A tyrosine on one of the target's helices lay at the heart of this site, with a histidine and a methionine nearby and charged residues farther out. The target was a MerR family transcriptional regulator from Bacillales, possibly a single domain of it, and the binder was a 71-residue minibinder.

Target sequence: MYTVKEVAKKLELSEHAVRYYTDMELIPGVVRDSNNARLFNEESLNWLVGVKILKQCGMSLEDIKTYIDLCLEGDSTIQERYEIIRRQKERALLQLQEAKHRADYMEAKADYYLSIIKGDIVDGSNPAKWALENPAVPDFGLAAAAAKTQQR

Starting binder: GNYGEVNMDAVDEFIDRLRRNPDDDDARSRLMNEVDDFFIGHDAPDEHKQFIEALKKKDYDRALELIRKLL

Backbone model:
Amino acid sequence: MYTVKEVAKKLELSEHAVRYYTDMELIPGVVRDSNNARLFNEESLNWLVGVKILKQCGMSLEDIKTYIDLCLEGDSTIQERYEIIRRQKERALLQLQEAKHRADYMEAKADYYLSIIKGDIVDGSNPAKWALENPAVPDFGLAAAAAKTQQR
Amino acid sequence: GNYGEVNMDAVDEFIDRLRRNPDDDDARSRLMNEVDDFFIGHDAPDEHKQFIEALKKKDYDRALELIRKLL
């Protein structure tokens, strides 16, 4: 049997997180000793590893608890468990796509600034400069078109 | 992340989606992700469990009350 401190060290979790997950009733088989201290066995540690990983993947504690409860019901719930994991996969793939889009945009903007630094082009993407260069016709539509061209 | 902090604009939007469609699993999942670190940061597992139960009962006013109680 392991204490909260031993579990936290083994799993690289804070003692607070270990206690909190137990208080949320996520971890099967946690017992109390005569001093009311939480005690964990090897199975409880395996469940905690799973909670840590699923939380890192963006699952809420409620979804993790539902998933664990379905696991405890046995093979009759395999399709339900698949559906939970499938939805998390789709969310993670969407987040990956959004992160890639941001990275692509920043790469293009960085390349644009390198071209300015090398002297190959002039800075056309600074909104403060747009107002100063043409006070009679400050046109955000022209600025938007210039910015769009620079992102290529 | 930001333990003890919560984006109330996001919470309100997801609750509005759930009021319109209680079967909106995306809104429910995003709402739960938004509040997890808030309840963890306040060391409030009982309120966290009550929040989850309020959502299951579609008692969105109670769910919001539980968040506001800790703000």

All structures and effects on binding described here came from computational prediction rather than laboratory tests.

The binder initially met the target through its second and third helices and the loop between them. Each candidate was built from, and compared with, the working design, meaning the best one up to that point. All edits were to the binder.

## Candidate 1

With Asp36→Glu/Ile52→Val in place, the binder was predicted to underperform the working design. On helix 2, Glu36 kept the aspartate's contacts with target Ser60 and Leu61 and added a salt bridge to Lys55. On helix 3, the smaller Val52 still touched target Glu62. However, the backbone of binder Phe39 lost its hydrogen bond to target Tyr20, which may have outweighed the new bridge. Neither edit was kept.

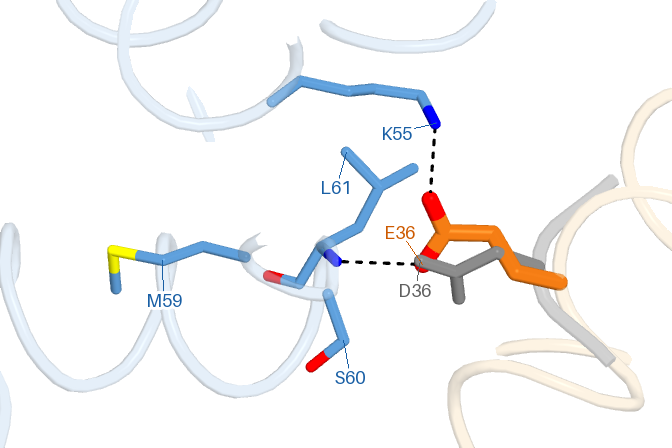
Asp36→Glu beside target Lys55, Ser60 and Leu61, with the old side chain gray, the new one orange and target residues blue. These views use one predicted model apiece and draw its polar contacts as dashes; only those that persist from model to model count as bonds in the text.

## Candidate 2

Arg28→Lys/His48→Trp gave a large loss in predicted affinity, and no reliable bound arrangement emerged. Arg28, on helix 2, had formed a salt bridge with target Glu62. His48, on helix 3, had hydrogen-bonded to target Tyr20 and rested against Met24. Tryptophan may have been too bulky there, though the shorter reach of lysine could also have mattered.

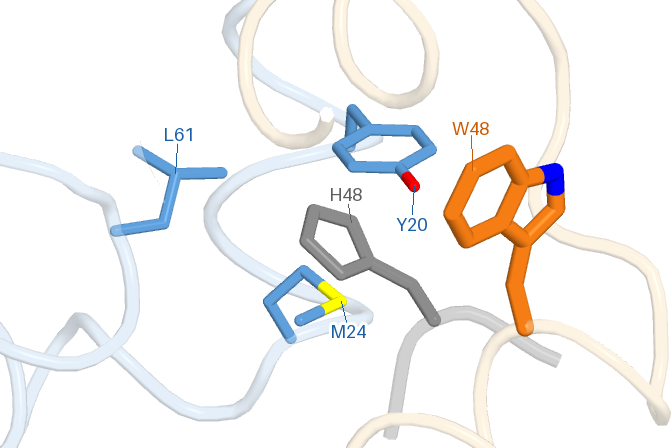
His48→Trp laid onto the earlier design's pose, near target Tyr20, Met24 and Leu61.

## Candidate 3

When His48→Tyr was made alone, modelled binding fell sharply. The binder could not be placed with confidence, so the tyrosine's contacts were unknown. A longer aromatic side chain probably could not reproduce the histidine's fit against target Tyr20 and Met24.

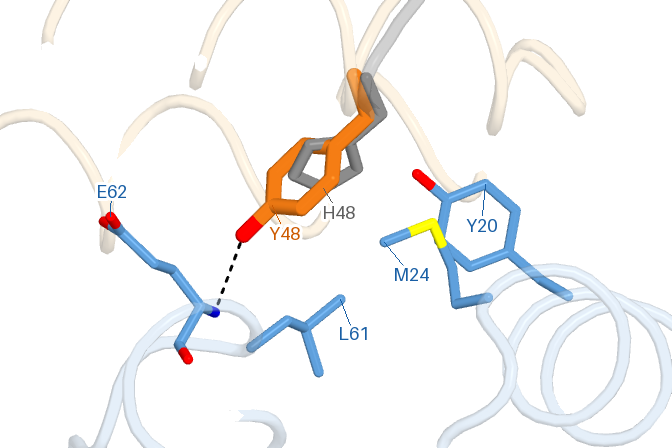
His48→Tyr with target Tyr20, Met24, Leu61 and Glu62.

## Candidate 4

With Lys49→Asp, the binder was expected to grip the target far worse, and its position became uncertain. From helix 3, Lys49 had hydrogen-bonded to the backbone of target Asp23, lain against Met24 and formed a salt bridge with Glu25. A short, negative side chain would probably forfeit these contacts and be repelled by that acidic patch.

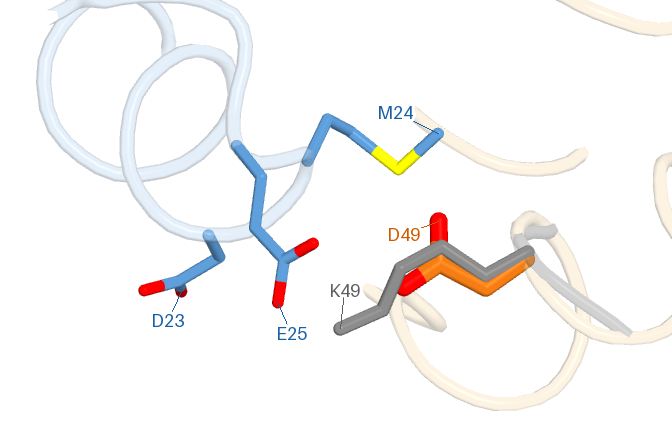
Lys49→Asp laid onto the earlier design's pose, near target Asp23, Met24 and Glu25.

## Candidate 5

Following Ile40→Phe, the binder was predicted to bind more tightly. Ile40, on helix 2, had touched target Tyr20 and made a backbone hydrogen bond to His16. Phe40 kept both and also settled against His16 and Ala17, suggesting that the broad ring covered this surface more fully.

Elsewhere, binder Asp25 and Ser29 reached target Arg91, while target Lys55 exchanged its salt bridge with binder Asp37 for a hydrogen bond with Asn33. This candidate became the working design.

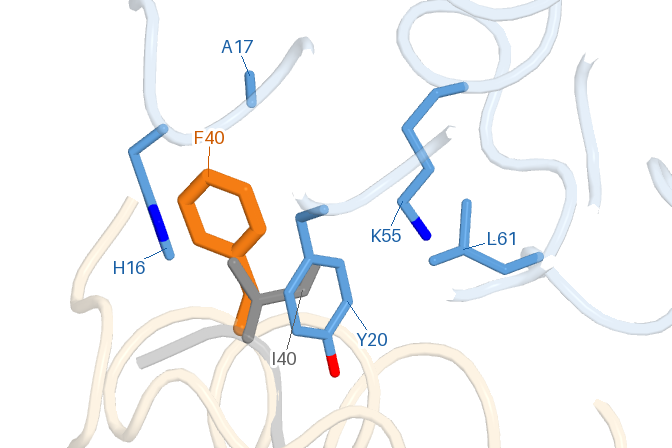
Ile40→Phe with target His16, Ala17 and Tyr20.

## Candidate 6

Asp36→Glu/His48→Tyr made for a much worse binder in the prediction, with no dependable placement on the target. In the working design, Asp36 already had a salt bridge to target Lys55 and a hydrogen bond to the Leu61 backbone, so glutamate had little obvious to add. Losing the fit of His48 against target Tyr20 may have been enough to explain the result.

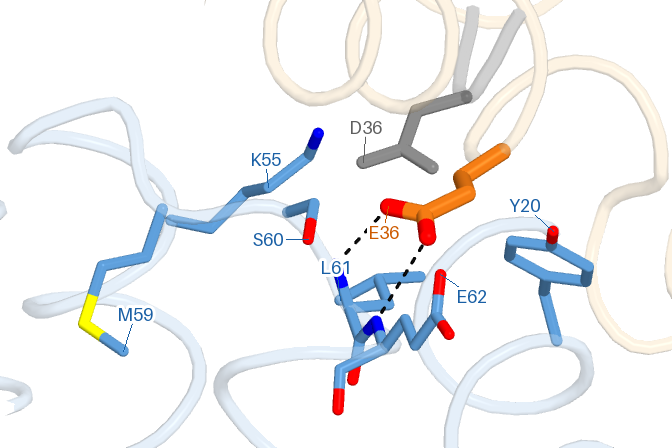
Asp36→Glu near target Lys55, Ser60 and Leu61.

## Candidate 7

With His48→Tyr alone in the Phe40 background, the binder fell far short of the working design in the model. Tyr48 touched target Met24 and Leu61 and hydrogen-bonded to the Glu62 backbone, but the histidine's bond to Tyr20 was gone. Binder Asn33 also lost its bond to target Lys55, and binder Asp43 came close to the like-charged target Asp23. The new contacts apparently did not make up for these changes.

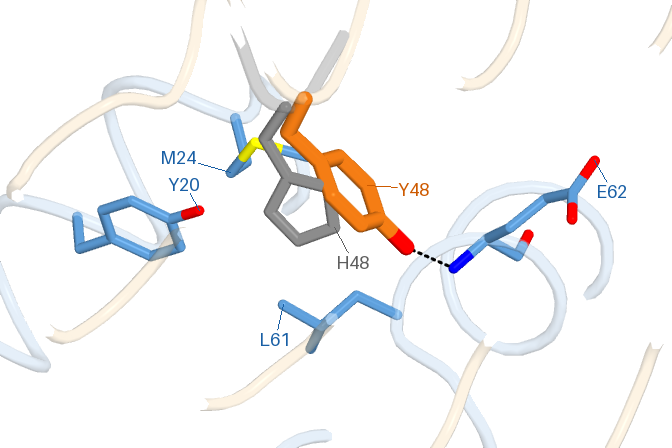
His48→Tyr among target Tyr20, Met24, Leu61 and Glu62.

## Candidate 8

Asp36→Asn/Phe40→Val brought a steep drop in predicted affinity and left the binding geometry unresolved. Asparagine removed the charge that had paired with target Lys55, and valine removed the ring that had covered His16, Ala17 and Tyr20. Either could have been costly, and the pairing did not separate them.

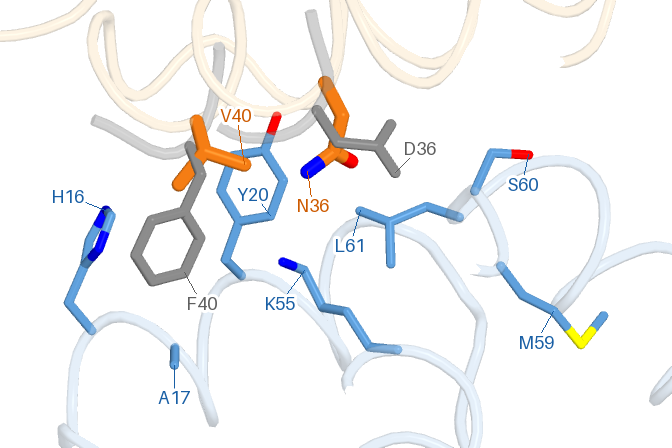
Asp36→Asn/Phe40→Val with target His16, Ala17, Tyr20, Lys55 and Leu61.

## Candidate 9

When His48→Gln was made, computed binding stayed about level. Glutamine preserved the hydrogen bond to target Tyr20 and the contact with Met24, although the links from binder Asp25 to target Arg91 and from binder Asn33 to target Lys55 lapsed. Set beside the tyrosine and tryptophan results, this suggested that position 48 needed a modestly sized polar group able to bond to Tyr20. His48 was retained.

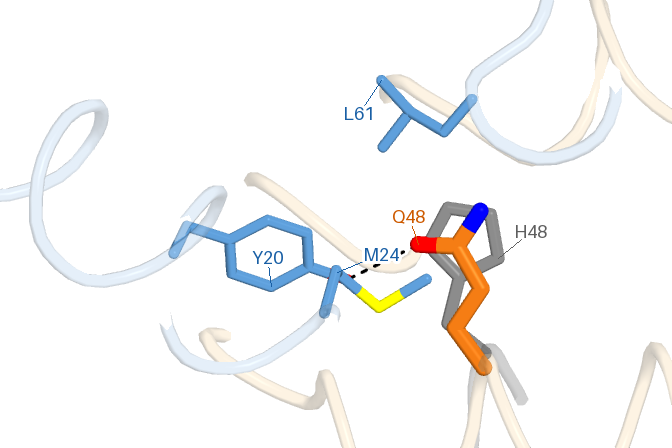
His48→Gln with target Tyr20, Met24 and Leu61.

## Candidate 10

With Ile52→Glu, the binder's predicted grip was much weaker. Ile52 had leaned against target Glu62, whereas Glu52 touched and hydrogen-bonded to Tyr20 in a shifted pose. Some contacts appeared, including a salt bridge from binder Asp37 to target Lys55, but binder Arg28 lost target Glu62 and binder Ser29 lost target Arg91. Repulsion between the new carboxylate and Glu62 plausibly drove the shift.

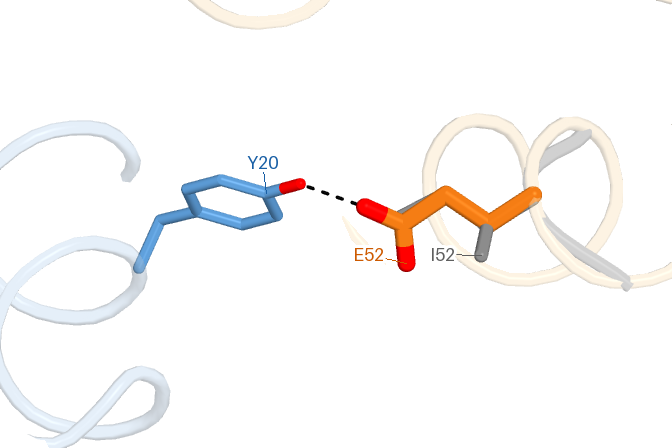
Ile52→Glu beside target Tyr20, with the old binder laid onto the new pose.

## Candidate 11

Following Met32→Glu/Lys57→Ala, the binder was expected to hold the target more tightly. Met32, on helix 2, had only grazed target Ser60 and Glu62. Glu32 hydrogen-bonded to Ser60 and rested against Glu62, despite lying near the like-charged Asp63. Position 57, on helix 3, had no lasting target contact with either side chain.

Binder Ser29 gained a hydrogen bond to target Asp63 while losing its packing against Arg91, and binder Lys56 replaced Arg28 as the salt-bridge partner of target Glu62. The gain could not be assigned to one edit, and both were carried forward.

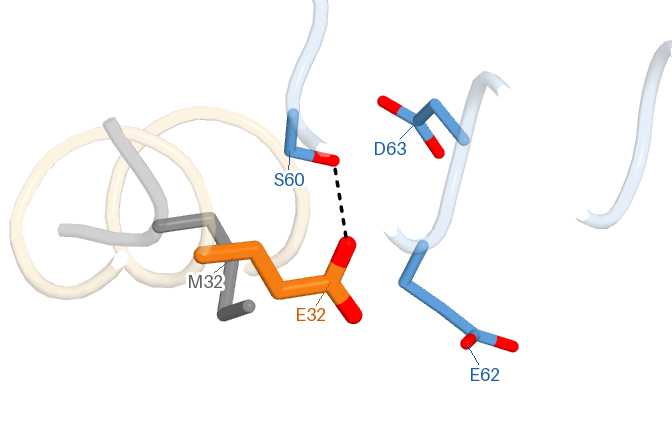
Met32→Glu with target Ser60, Glu62 and Asp63.

## Candidate 12

Asp43→Pro left the binder essentially unchanged in predicted strength. In the loop between helices 2 and 3, proline kept the aspartate's contact with target His16 and added one with Tyr20, while binder Pro45 lost touch with target Met24. The gain and loss may have cancelled, and Asp43 stayed.

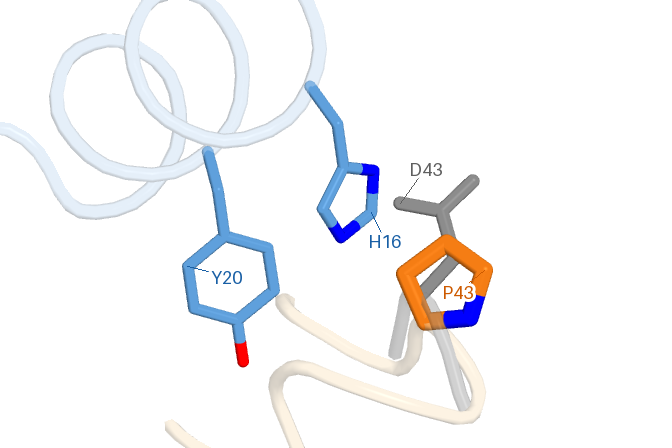
Asp43→Pro beside target His16 and Tyr20.

## Candidate 13

With Glu32→His/Phe39→Val in place, the modelled binder performed far below the working design. His32 still touched target Ser60 and Glu62 but made no hydrogen bond to Ser60. Val39, on helix 2, lacked the backbone bond that Phe39 had made to target Tyr20. Binder Ser29 and Asn33 also lost hydrogen bonds, to target Asp63 and to Lys55 and Gly58 respectively. This suggested a general loosening of helix 2, to which either edit could have contributed.

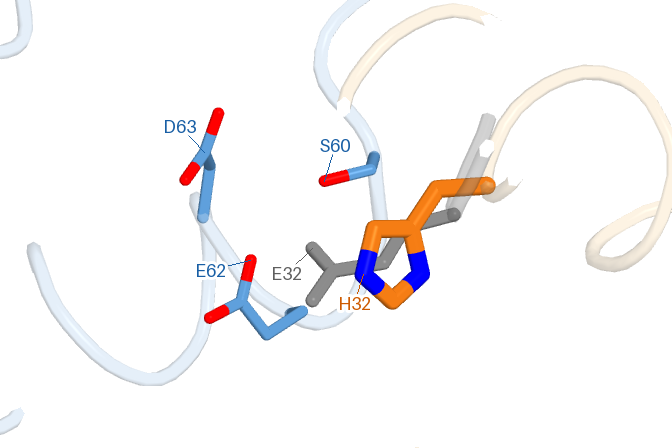
Glu32→His with target Ser60, Glu62 and Asp63.

## Candidate 14

Pro45→Ile gave a gain in predicted affinity. At the start of helix 3, isoleucine lay against the same target residues as proline had: Tyr20, Asp23 and Met24. The only new feature was an unfavorable-looking approach of binder Arg30 to target Arg91, so the contacts did not explain the gain. The branched hydrophobic side chain may simply have fitted more snugly. Ile45 joined the working design.

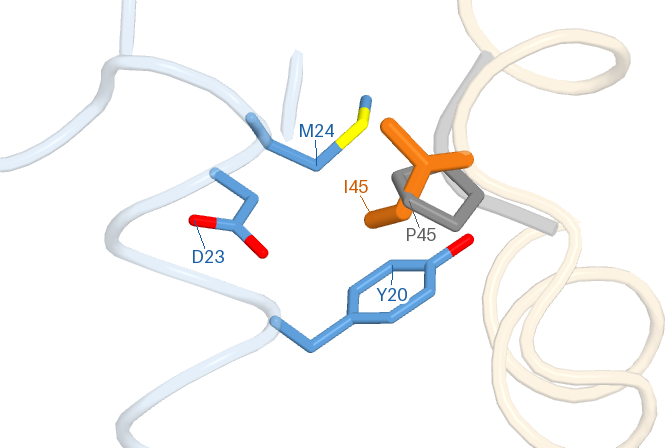
Pro45→Ile against target Tyr20, Asp23 and Met24.

## Candidate 15

When Lys69→Gln was made, predicted binding held steady. This position, on helix 4, made no persistent contact with the target before or after, which probably explained why its charge mattered little. The edit was not kept.

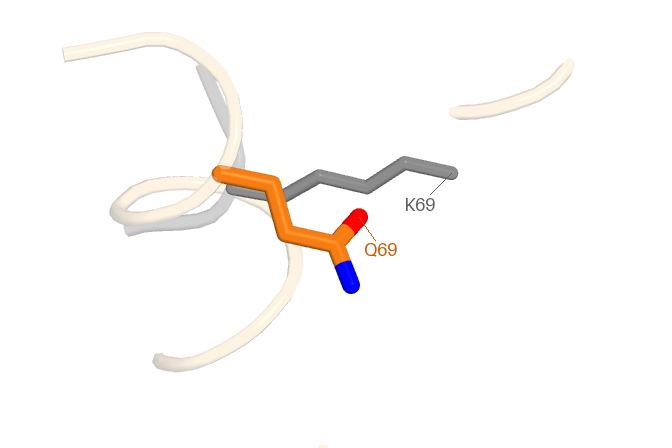
Lys69→Gln, with no target residue close enough to be drawn.

## Candidate 16

With Asp12→Asn/Asp25→Glu, the binder was expected to grip about as well as before. Position 12, on helix 1, stayed clear of the target. On helix 2, Asp25 had by then been paired with target Arg87, and the longer glutamate did not maintain that salt bridge. The bridge therefore seemed to contribute little, and the working design stood.

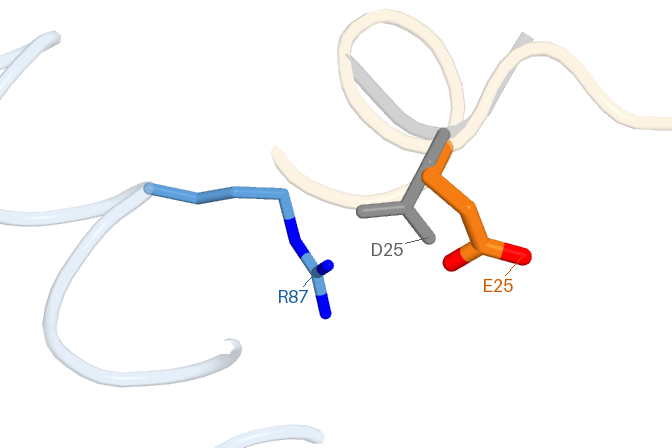
Binder Asp25→Glu near target Arg87.

## Candidate 17

Following Ala44→Phe, the binder was predicted to bind less tightly. Like the alanine, this loop phenylalanine only brushed target Tyr20, and the neighboring binder Ile45 lost its contact with target Met24. The extra bulk may have disturbed the entry into helix 3 without adding useful contact.

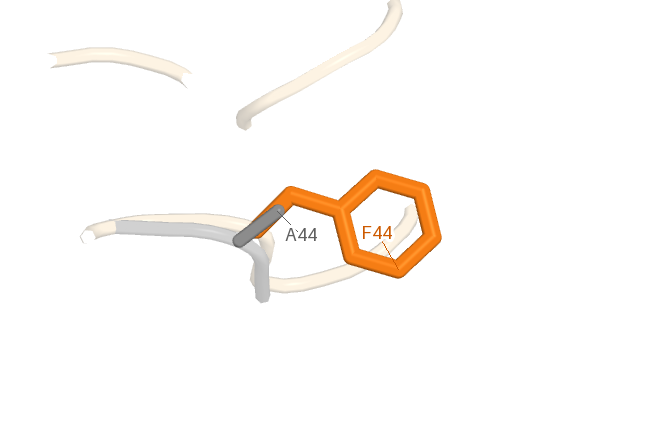
Ala44→Phe, with no target residue near enough to be shown.

## Candidate 18

Phe39→Trp/Ala44→Ile made for a much poorer binder in the model. Trp39 kept the backbone hydrogen bond to target Tyr20, Ile44 scarcely reached that residue, and binder Arg30 moved away from the like-charged target Arg91. These contacts did not account for the loss. Both edits added bulk, which might have strained the binder's own packing, and neither was kept.

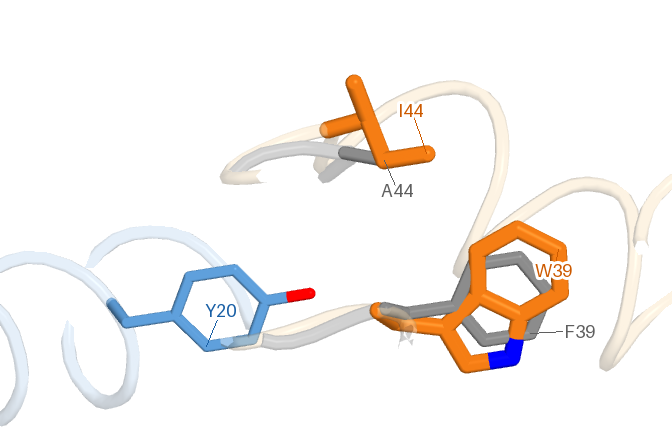
Phe39→Trp/Ala44→Ile near target Tyr20.

## The resulting design

The best design overall was candidate 14, carrying Met32→Glu/Ile40→Phe/Pro45→Ile/Lys57→Ala. It was predicted to bind far better than the starting binder, with a confidently modelled interface.

Final binder: GNYGEVNMDAVDEFIDRLRRNPDDDDARSRLENEVDDFFFGHDAIDEHKQFIEALKAKDYDRALELIRKLL

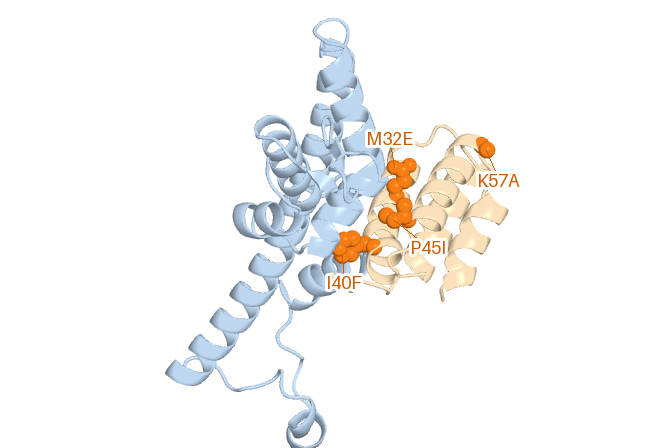
The whole final complex, with the target pale blue, the binder pale orange and the side chains that differ from the start as orange spheres.

## What this target wanted

The predictions favored a binder that enclosed target Tyr20 and its neighbors. That meant an aromatic ring at binder position 40 over target His16, Ala17 and Tyr20, a branched hydrophobic side chain at 45 against Met24, and histidine or glutamine at 48 to hydrogen-bond to Tyr20. Binder Phe39 added a backbone bond to Tyr20, and its replacements, tested only alongside other edits, fared poorly.

Around this center, the favored design matched the target's polar groups. Binder Lys49 faced target Asp23 and Glu25, while binder Ile52 and Lys56 met target Glu62. Binder Asp36 and Asn33 engaged target Lys55, and binder Glu32 bonded to target Ser60, although the individual worth of these helix 2 residues was never isolated.

The predictions argued against large aromatics at binder position 48, negative charge at 49 or 52, and added bulk at 44. Conservative edits at 12, 25 and 69, and proline at 43, made little difference to predicted binding.